Interviewer: The target is a protease from Pseudonocardiaceae: MRNRLLGLALAAGGTLLLVGATPANAASEPATESNPSASALVLTSNPGEEVSPFARSVALTCQPAGGTHPEPVFACNELASVDGDINKLDVRTDQACTFIYAPVTVTATGVWDGRKVEYKETFPNDCVLTSYTGHVFRF

The starting minibinder is: MLEKYNKMSKKEKEKVGKEMLKEIVALHKKYGEELSEIEKKQFIETFVKNFDSAEELMIAIAMAKFDDEEKREKFLKELREIFKKYRKMLQ

Predicted starting complex, target first:
């Protein structure tokens, strides 16, 4: 009789552990049960193609909306529409933008609903940034 | 609630926020972590605007920094005690 401890100590799917005689009750993902439902990000924006130590920054807190962001309710609602996955933001798809290359680099670091957020993107100009991300990086 | 905090000027809140930040930085060091200059700046600016938002921000930063669940829970417990102390002082 062999125990099948391998494969079941799996990273698989945050599933709760098997009901075995083993005390292998590893919490699969504390982010869903034992973690606070925090939603707060430090957001940065700077000209150029690289992150700058002189970036403009704000704090955005959500549920409730707040922080130092100038429009936290709009930004939080936009993030909520994509469950905090900033890569999926596309709030103004019909906006016409110039082709002028004036790059802006943005970052977001923190958590959304207990999940870690780590995001960096360079946009070709402010118009394109706003067309994708709406109010989130508009500070 | 937080009557003293709400009556404080921006400069008074900045002074208290800097005192809190010293404790929060020391707590990070105790657990082998550091705050960035941007994180420190955002704590002060957020604290000046809203006490509860500053607490939420620091919890979120800790959630992102600490991968070890046991270490994170111990850190968060002490972090909340810092906020509880100042909340009581600023009622």
């Amino acid at each position: 009789m062999r125990n099948r401890l391998l494969g079941l100590a799996l990273a698989a799917g945050g599933t709760l552990l098997l009901v075995g005689a083993t005390p292998a009750n590893a919490a699969s993902e504390p982010a869903t049960e034992s973690n606070p439902s925090a939603s707060a990000l430090v957001l940065t924006s700077n000209p150029g193609e690289e992150v700058s130590p002189f970036a403009r920054s704000v704090a955005l807190t959500c549920q409730p909306a707040g922080g130092t962001h100038p429009e936290p309710v709009f930004a939080c609602n936009e993030l909520a529409s994509v469950d905090g996955d900033i890569n999926k933001l596309d709030v103004r798809t019909d906006q016409a933008c110039t082709f002028i290359y004036a790059p802006v680099t943005v970052t977001a670091t923190g958590v959304w609903d207990g999940r870690k957020v780590e995001y960096k993107e360079t946009f070709p100009n402010d118009c394109v940034l706003t067309s994708y991300t709406g109010h989130v990086f508009r500070f | 609630m937080l009557e003293k905090y709400n009556k404080m000027s921006k400069k008074e809140k900045e002074k208290v926020g800097k005192e809190m930040l010293k404790e929060i930085v020391a707590l990070h060091k105790k657990y082998g972590e550091e705050l960035s200059e941007i994180e420190k700046k955002q704590f002060i600016e957020t604290f000046v605007k809203n006490f509860d938002s500053a607490e939420e921000l620091m919890i979120a930063i800790a959630m992102a920094k600490f991968d070890d669940e046991e270490k994170r829970e111990k850190f968060l417990k002490e972090l909340r005690e810092i906020f509880k102390k100042y909340r009581k002082m600023l009622q």

All structures and effects here come from computation, with none measured by experiment.

Up, down, or flat: binding after I38L+Q42R+E56D?

Designer: In binder helix 3, I38 rests on target T44, while Q42 lies along target S57, V58 and A59 and hydrogen-bonds to S57, A59 and T68. E56, in helix 4, only grazes the target. The prediction is sharply down, with no reliable bound arrangement. Losing the glutamine's bonds may contribute, but the three mutations are not separated.

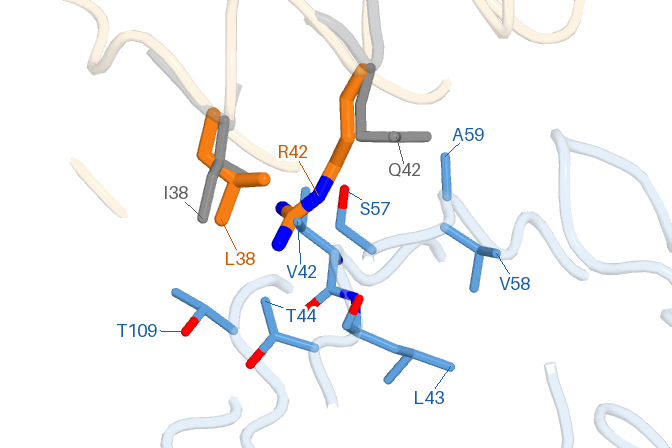
Q42R and I38L are overlaid on the parent's pose near target T44, S57 and A59, with old side chains gray, new ones orange and target residues blue. The close-ups each come from a single predicted structure, whose polar contacts are dashed; only those that persist from model to model count as bonds in the text.

Interviewer: What happens to binding when the binder carries E69F?

Designer: E69, in helix 5, has no lasting contact with the target. Binding probably deteriorates, so the starting design remains the parent. The phenylalanine finds no steady partner either, and the contacts do not explain the loss.

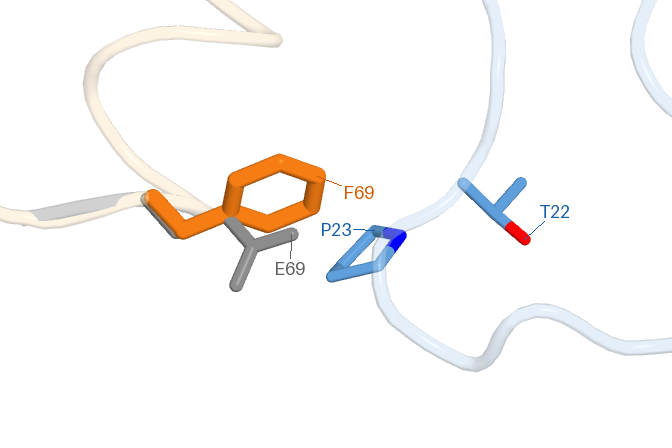
E69F is shown with target T22 and P23, with the parent overlaid on the new pose.

Interviewer: What is the expected outcome of Q42S relative to the parent?

Designer: Q42 hydrogen-bonds to target S57 and T68 and to the backbone of S57 and A59. Binding is likely much impaired. Serine only brushes target V42 and S57. It is polar too, but presumably too short to span the same partners.

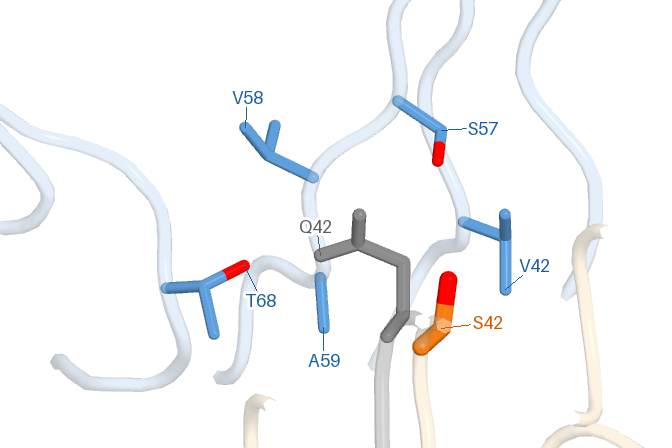
Q42S is shown with target V42, S57, V58, A59 and T68.

Interviewer: If the parent acquires A64K, which way would binding move?

Designer: A64, in helix 4, sits against target G110, and its backbone hydrogen-bonds to target K116. Steeply downward, most likely. No dependable complex emerges. Glycine lets a helix approach closely, which probably leaves room for a methyl group but little for lysine.

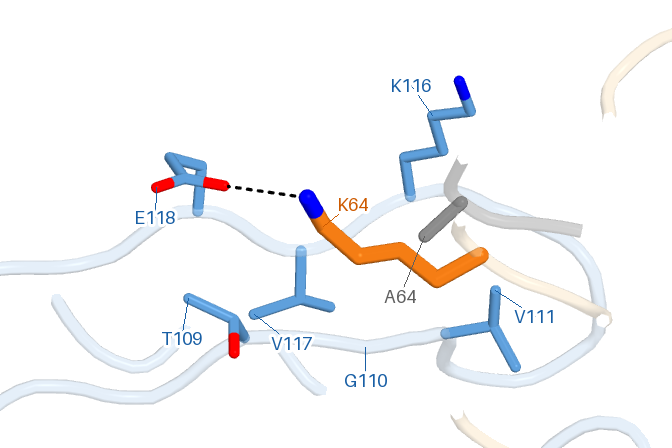
A64K is shown with target T109, G110, V111, K116 and E118.

Interviewer: Is binding impaired by L57Y?

Designer: L57, in helix 4, leans on target A59. Yes, it is predicted to be badly impaired, and the binder's placement becomes uncertain. Tyrosine's rigid ring and polar hydroxyl may fit poorly in a nonpolar spot that accommodates leucine.

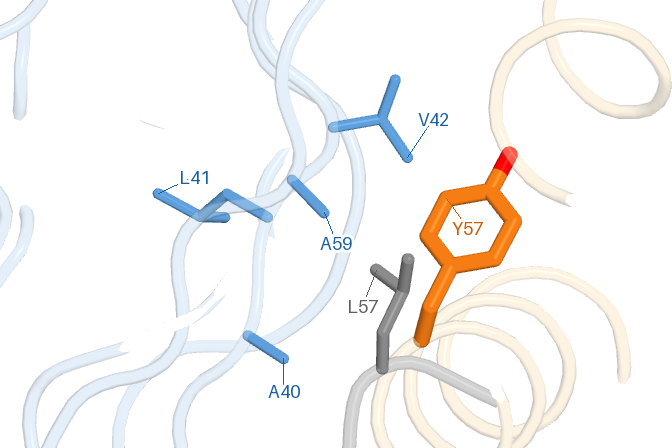
L57Y is shown with target A40, L41, V42 and A59.

Interviewer: Is binding up, down, or flat after M63E?

Designer: M63, in helix 4, lightly touches target V111 and G114. Up, by prediction, and this variant becomes the parent. Glutamate merely skims target V111, so no new bond explains the gain. A charged side chain may simply suit this edge of the interface, where water is likely to reach it.

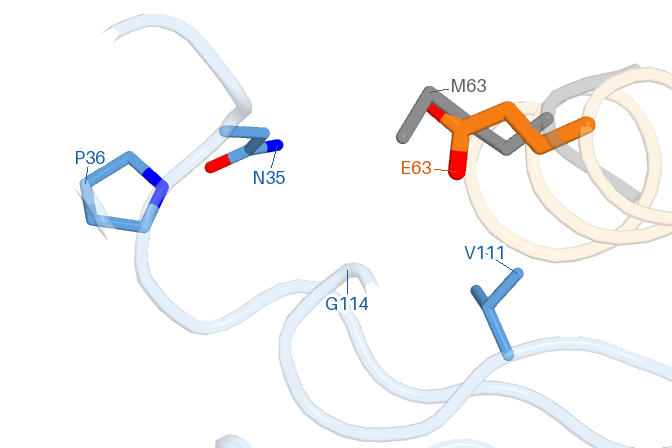
M63E is shown with target N35, P36, V111 and G114.

Interviewer: What becomes of binding with Q42E+E56Q+R72M?

Designer: Q42 bonds to target S57, A59 and T68. In this parent, E56 bonds to the backbone of target S39 and rests on T61, while R72, in helix 5, has no steady target partner. Binding probably improves, and all three mutations carry forward.

E42 keeps hydrogen bonds to target S57, T68 and the A59 backbone. Q56 adds one to the backbone of target C62, and binder K41 gains one to target S57. Glutamine can donate hydrogen bonds as well as accept them, which may suit exposed backbone, but no single mutation can take the credit.

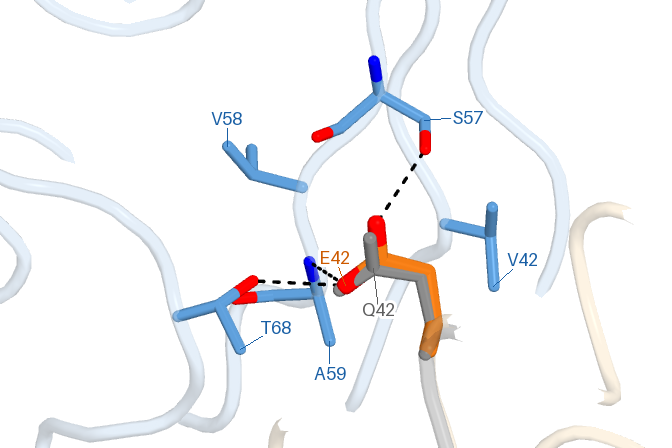
Q42E is shown with target V42, S57, V58, A59 and T68.

Interviewer: How is F75N expected to compare with the parent?

Designer: F75, in helix 5, makes no persistent target contact. Binding is likely improved, and N75 joins the parent. Asparagine also stays off the target, so the contacts leave this gain unexplained.

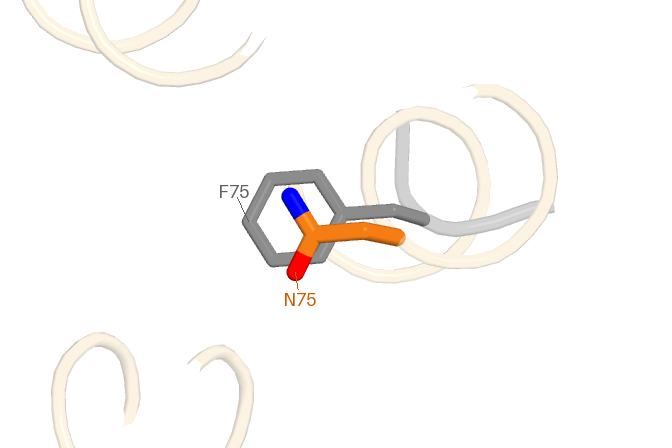
F75N is shown with no target residue near enough to draw.

Interviewer: Suppose the parent takes on Q56H+L57Y+A60N. Where would binding go?

Designer: All three lie in helix 4. Q56 touches target A38 and T61 and bonds to the S39 and C62 backbone. L57 meets target A59, and A60 nestles against target A40 and V111. Far downward, most likely, with no trustworthy docking. L57Y is harmful alone in an earlier parent and could be enough here, although asparagine might also crowd the alanine's space.

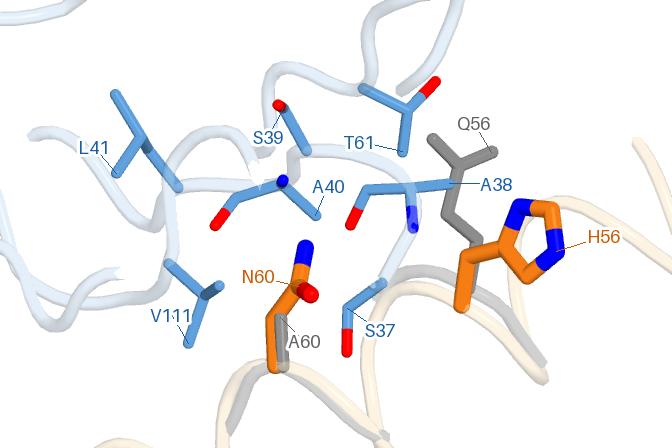
Q56H and A60N are overlaid on the parent's pose near target A38, S39, A40, T61 and V111.

Interviewer: Does E42R impair binding?

Designer: E42 lies against target S57 and V58, with hydrogen bonds to S57, T68 and the A59 backbone. Yes, severely, according to the prediction. The binder has no convincing placement. Arginine is longer and a hydrogen-bond donor, whereas glutamine and glutamate both offer an acceptor oxygen at the same reach. That reach may also be what serine lacks.

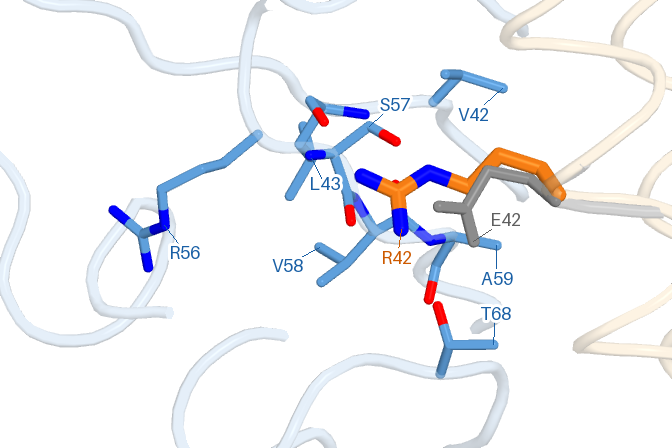
E42R is overlaid on the parent's pose near target R56, S57, V58, A59 and T68.

Interviewer: Up, down, or flat with Q56S+I61F+E63V?

Designer: Along helix 4, Q56 bonds to the backbone of target S39 and C62, I61 presses on target V42, and E63 now rests on target V111. Predicted binding is far down. F61 and V63 keep those partners, but S56 loses its bonds and only grazes target A40. Binder E42 gains packing against target A59, while binder I38 and K49 leave target T44 and T68. The lost bonds could matter, as could a bulky ring nudging the helices, but these effects cannot be separated.

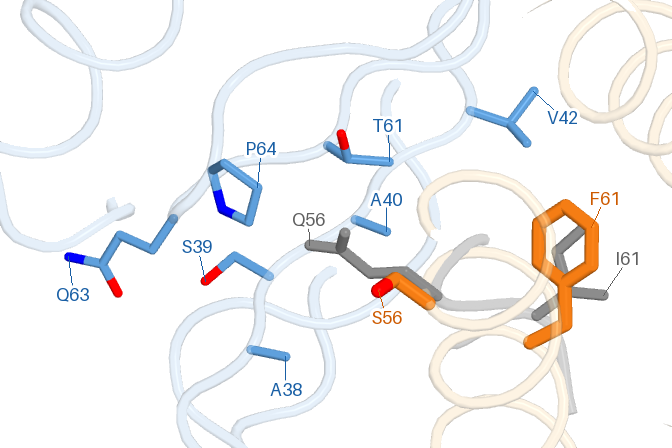
Q56S and I61F are shown with target A38, S39, A40, V42 and T61.

Interviewer: What happens to binding with A64E?

Designer: A64 sits on target G110. Binding probably deteriorates greatly. The binder shifts, and E64 contacts target T109 and G110, bonds through its backbone to target K116, and comes near the negative charge of target E118. Repulsion may contribute, but positively charged lysine also fares badly here, so size is the likelier shared problem.

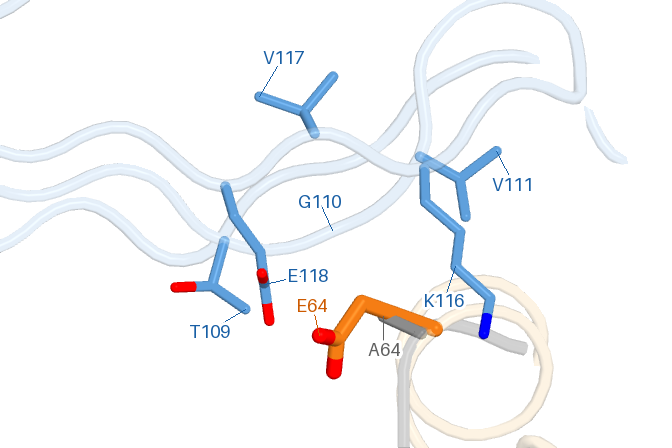
A64E is shown with target T109, G110, K116 and E118.

Interviewer: What outcome is expected for E42K+L57F+E63I against the parent?

Designer: E42 bonds to target S57, A59 and T68, L57 contacts target A59, and E63 meets target V111. Binding is likely heavily impaired, and no credible complex forms in the prediction. Lysine at 42 echoes arginine, and phenylalanine at 57 echoes tyrosine, so either could be responsible. The part played by isoleucine is unknown.

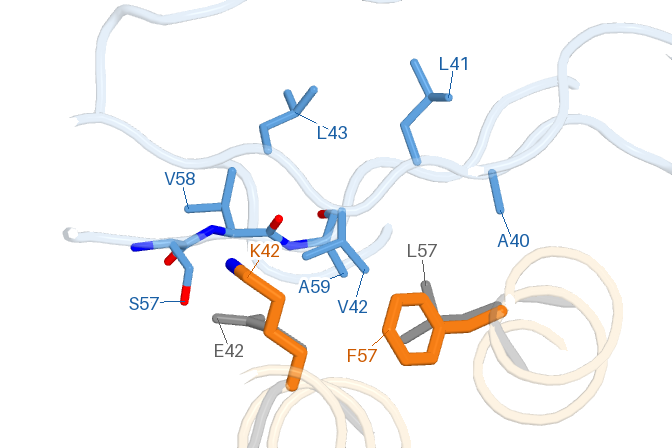
E42K and L57F are overlaid on the parent's pose near target A40, V42, S57, V58 and A59.

Interviewer: Were the parent to acquire T46A, which direction would binding take?

Designer: T46, in helix 3, has only glancing contact with target A59, G67 and T68. Downward, most likely, and by a lot. Alanine retains just a faint touch on target T68. Such light contacts hardly explain so large a loss, though threonine may fill space that supports the neighboring interactions.

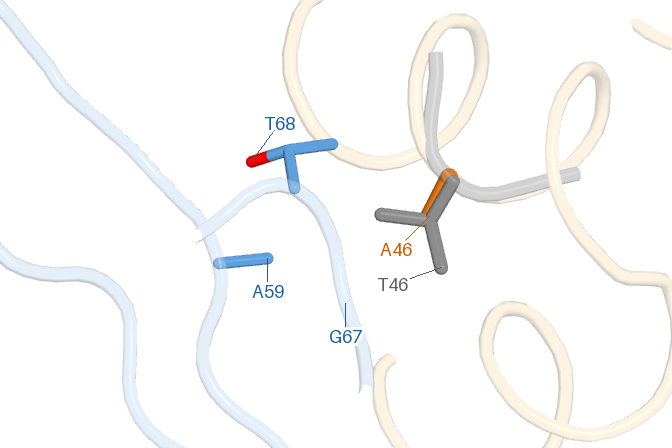
T46A is shown with target A59, G67 and T68.

Interviewer: Is binding impaired by E42M+K49S+S53N?

Designer: E42 bonds to target S57, A59 and T68. K49, in helix 3, lies on target T68, and S53, in helix 4, skims target T61 and G67. Yes, a large loss is predicted.

M42 covers target S57, V58 and A59 without hydrogen bonds, and S49 only brushes target G67. N53 bonds to target T61 and touches G66. Binder K41 loses its bond to target S57, and the backbone bond to target K116 passes from binder F66 to A64. The new contacts apparently cannot make up for those lost around target S57 and T68.

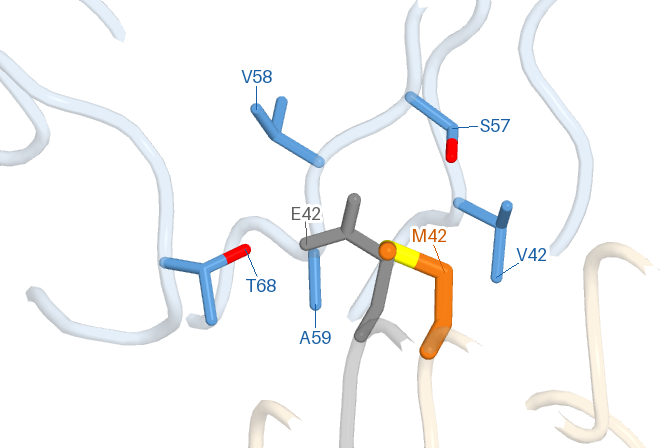
E42M is shown with target V42, S57, V58, A59 and T68.

Interviewer: And after E42H+T46Y+S53E: up, down, or flat?

Designer: E42 holds its bonds to target S57, A59 and T68, while T46 and S53 both lightly touch the target around G67. Far down, in the prediction, with no well-defined binding position. Histidine may miss the glutamate's partners, and the two larger side chains may crowd the target loop, but neither explanation is isolated.

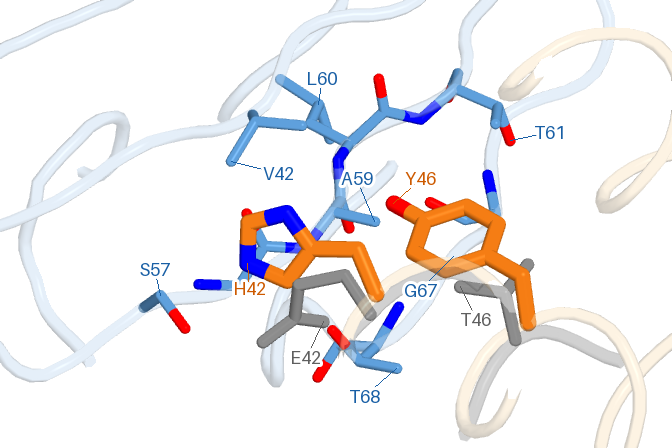
E42H and T46Y are overlaid on the parent's pose near target S57, A59, T61, G67 and T68.

Interviewer: Which design comes out best overall?

Designer: The one carrying Q42E+E56Q+M63E+R72M+F75N, which is predicted to bind far better than the start: MLEKYNKMSKKEKEKVGKEMLKEIVALHKKYGEELSEIEKKEFIETFVKNFDSAEQLMIAIAEAKFDDEEKMEKNLKELREIFKKYRKMLQ

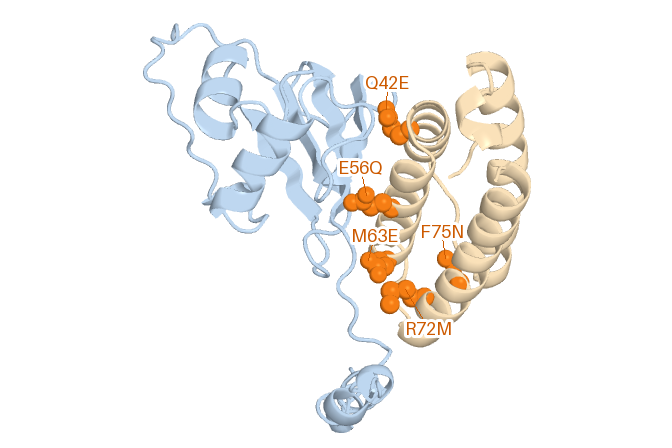
The whole final complex is shown with the target pale blue, the binder pale orange and side chains that differ from the start as orange spheres.

Interviewer: What does this target want from a binder?

Designer: The predictions favor compact nonpolar contacts from helices 3 and 4, flanked by hydrogen bonds. Binder I38, L57 and I61 cover target strand residues T44, A59 and V42, respectively. Small side chains fit where the approach seems closest, with binder A60 against target A40 and V111, and binder A64 against target G110.

Binder position 42 favors glutamate or glutamine to reach target S57, A59 and T68, and glutamine at 56 engages the backbone of target S39 and C62. Threonine is worth keeping at 46. Around these, binder K41 bonds to target S57, binder K49 rests on target T68, and target K116 takes a backbone bond from binder F66 and a salt bridge from binder D67. Glutamate at 63 and asparagine at 75 are each favored, without a clear contact explanation.

The predictions argue against serine or arginine at 42, alanine at 46, tyrosine at 57, long charged side chains at 64 and phenylalanine at 69. Other replacements at 42, and added bulk at 46, 60 or 61, are suspect too, though that evidence comes only from combined mutations.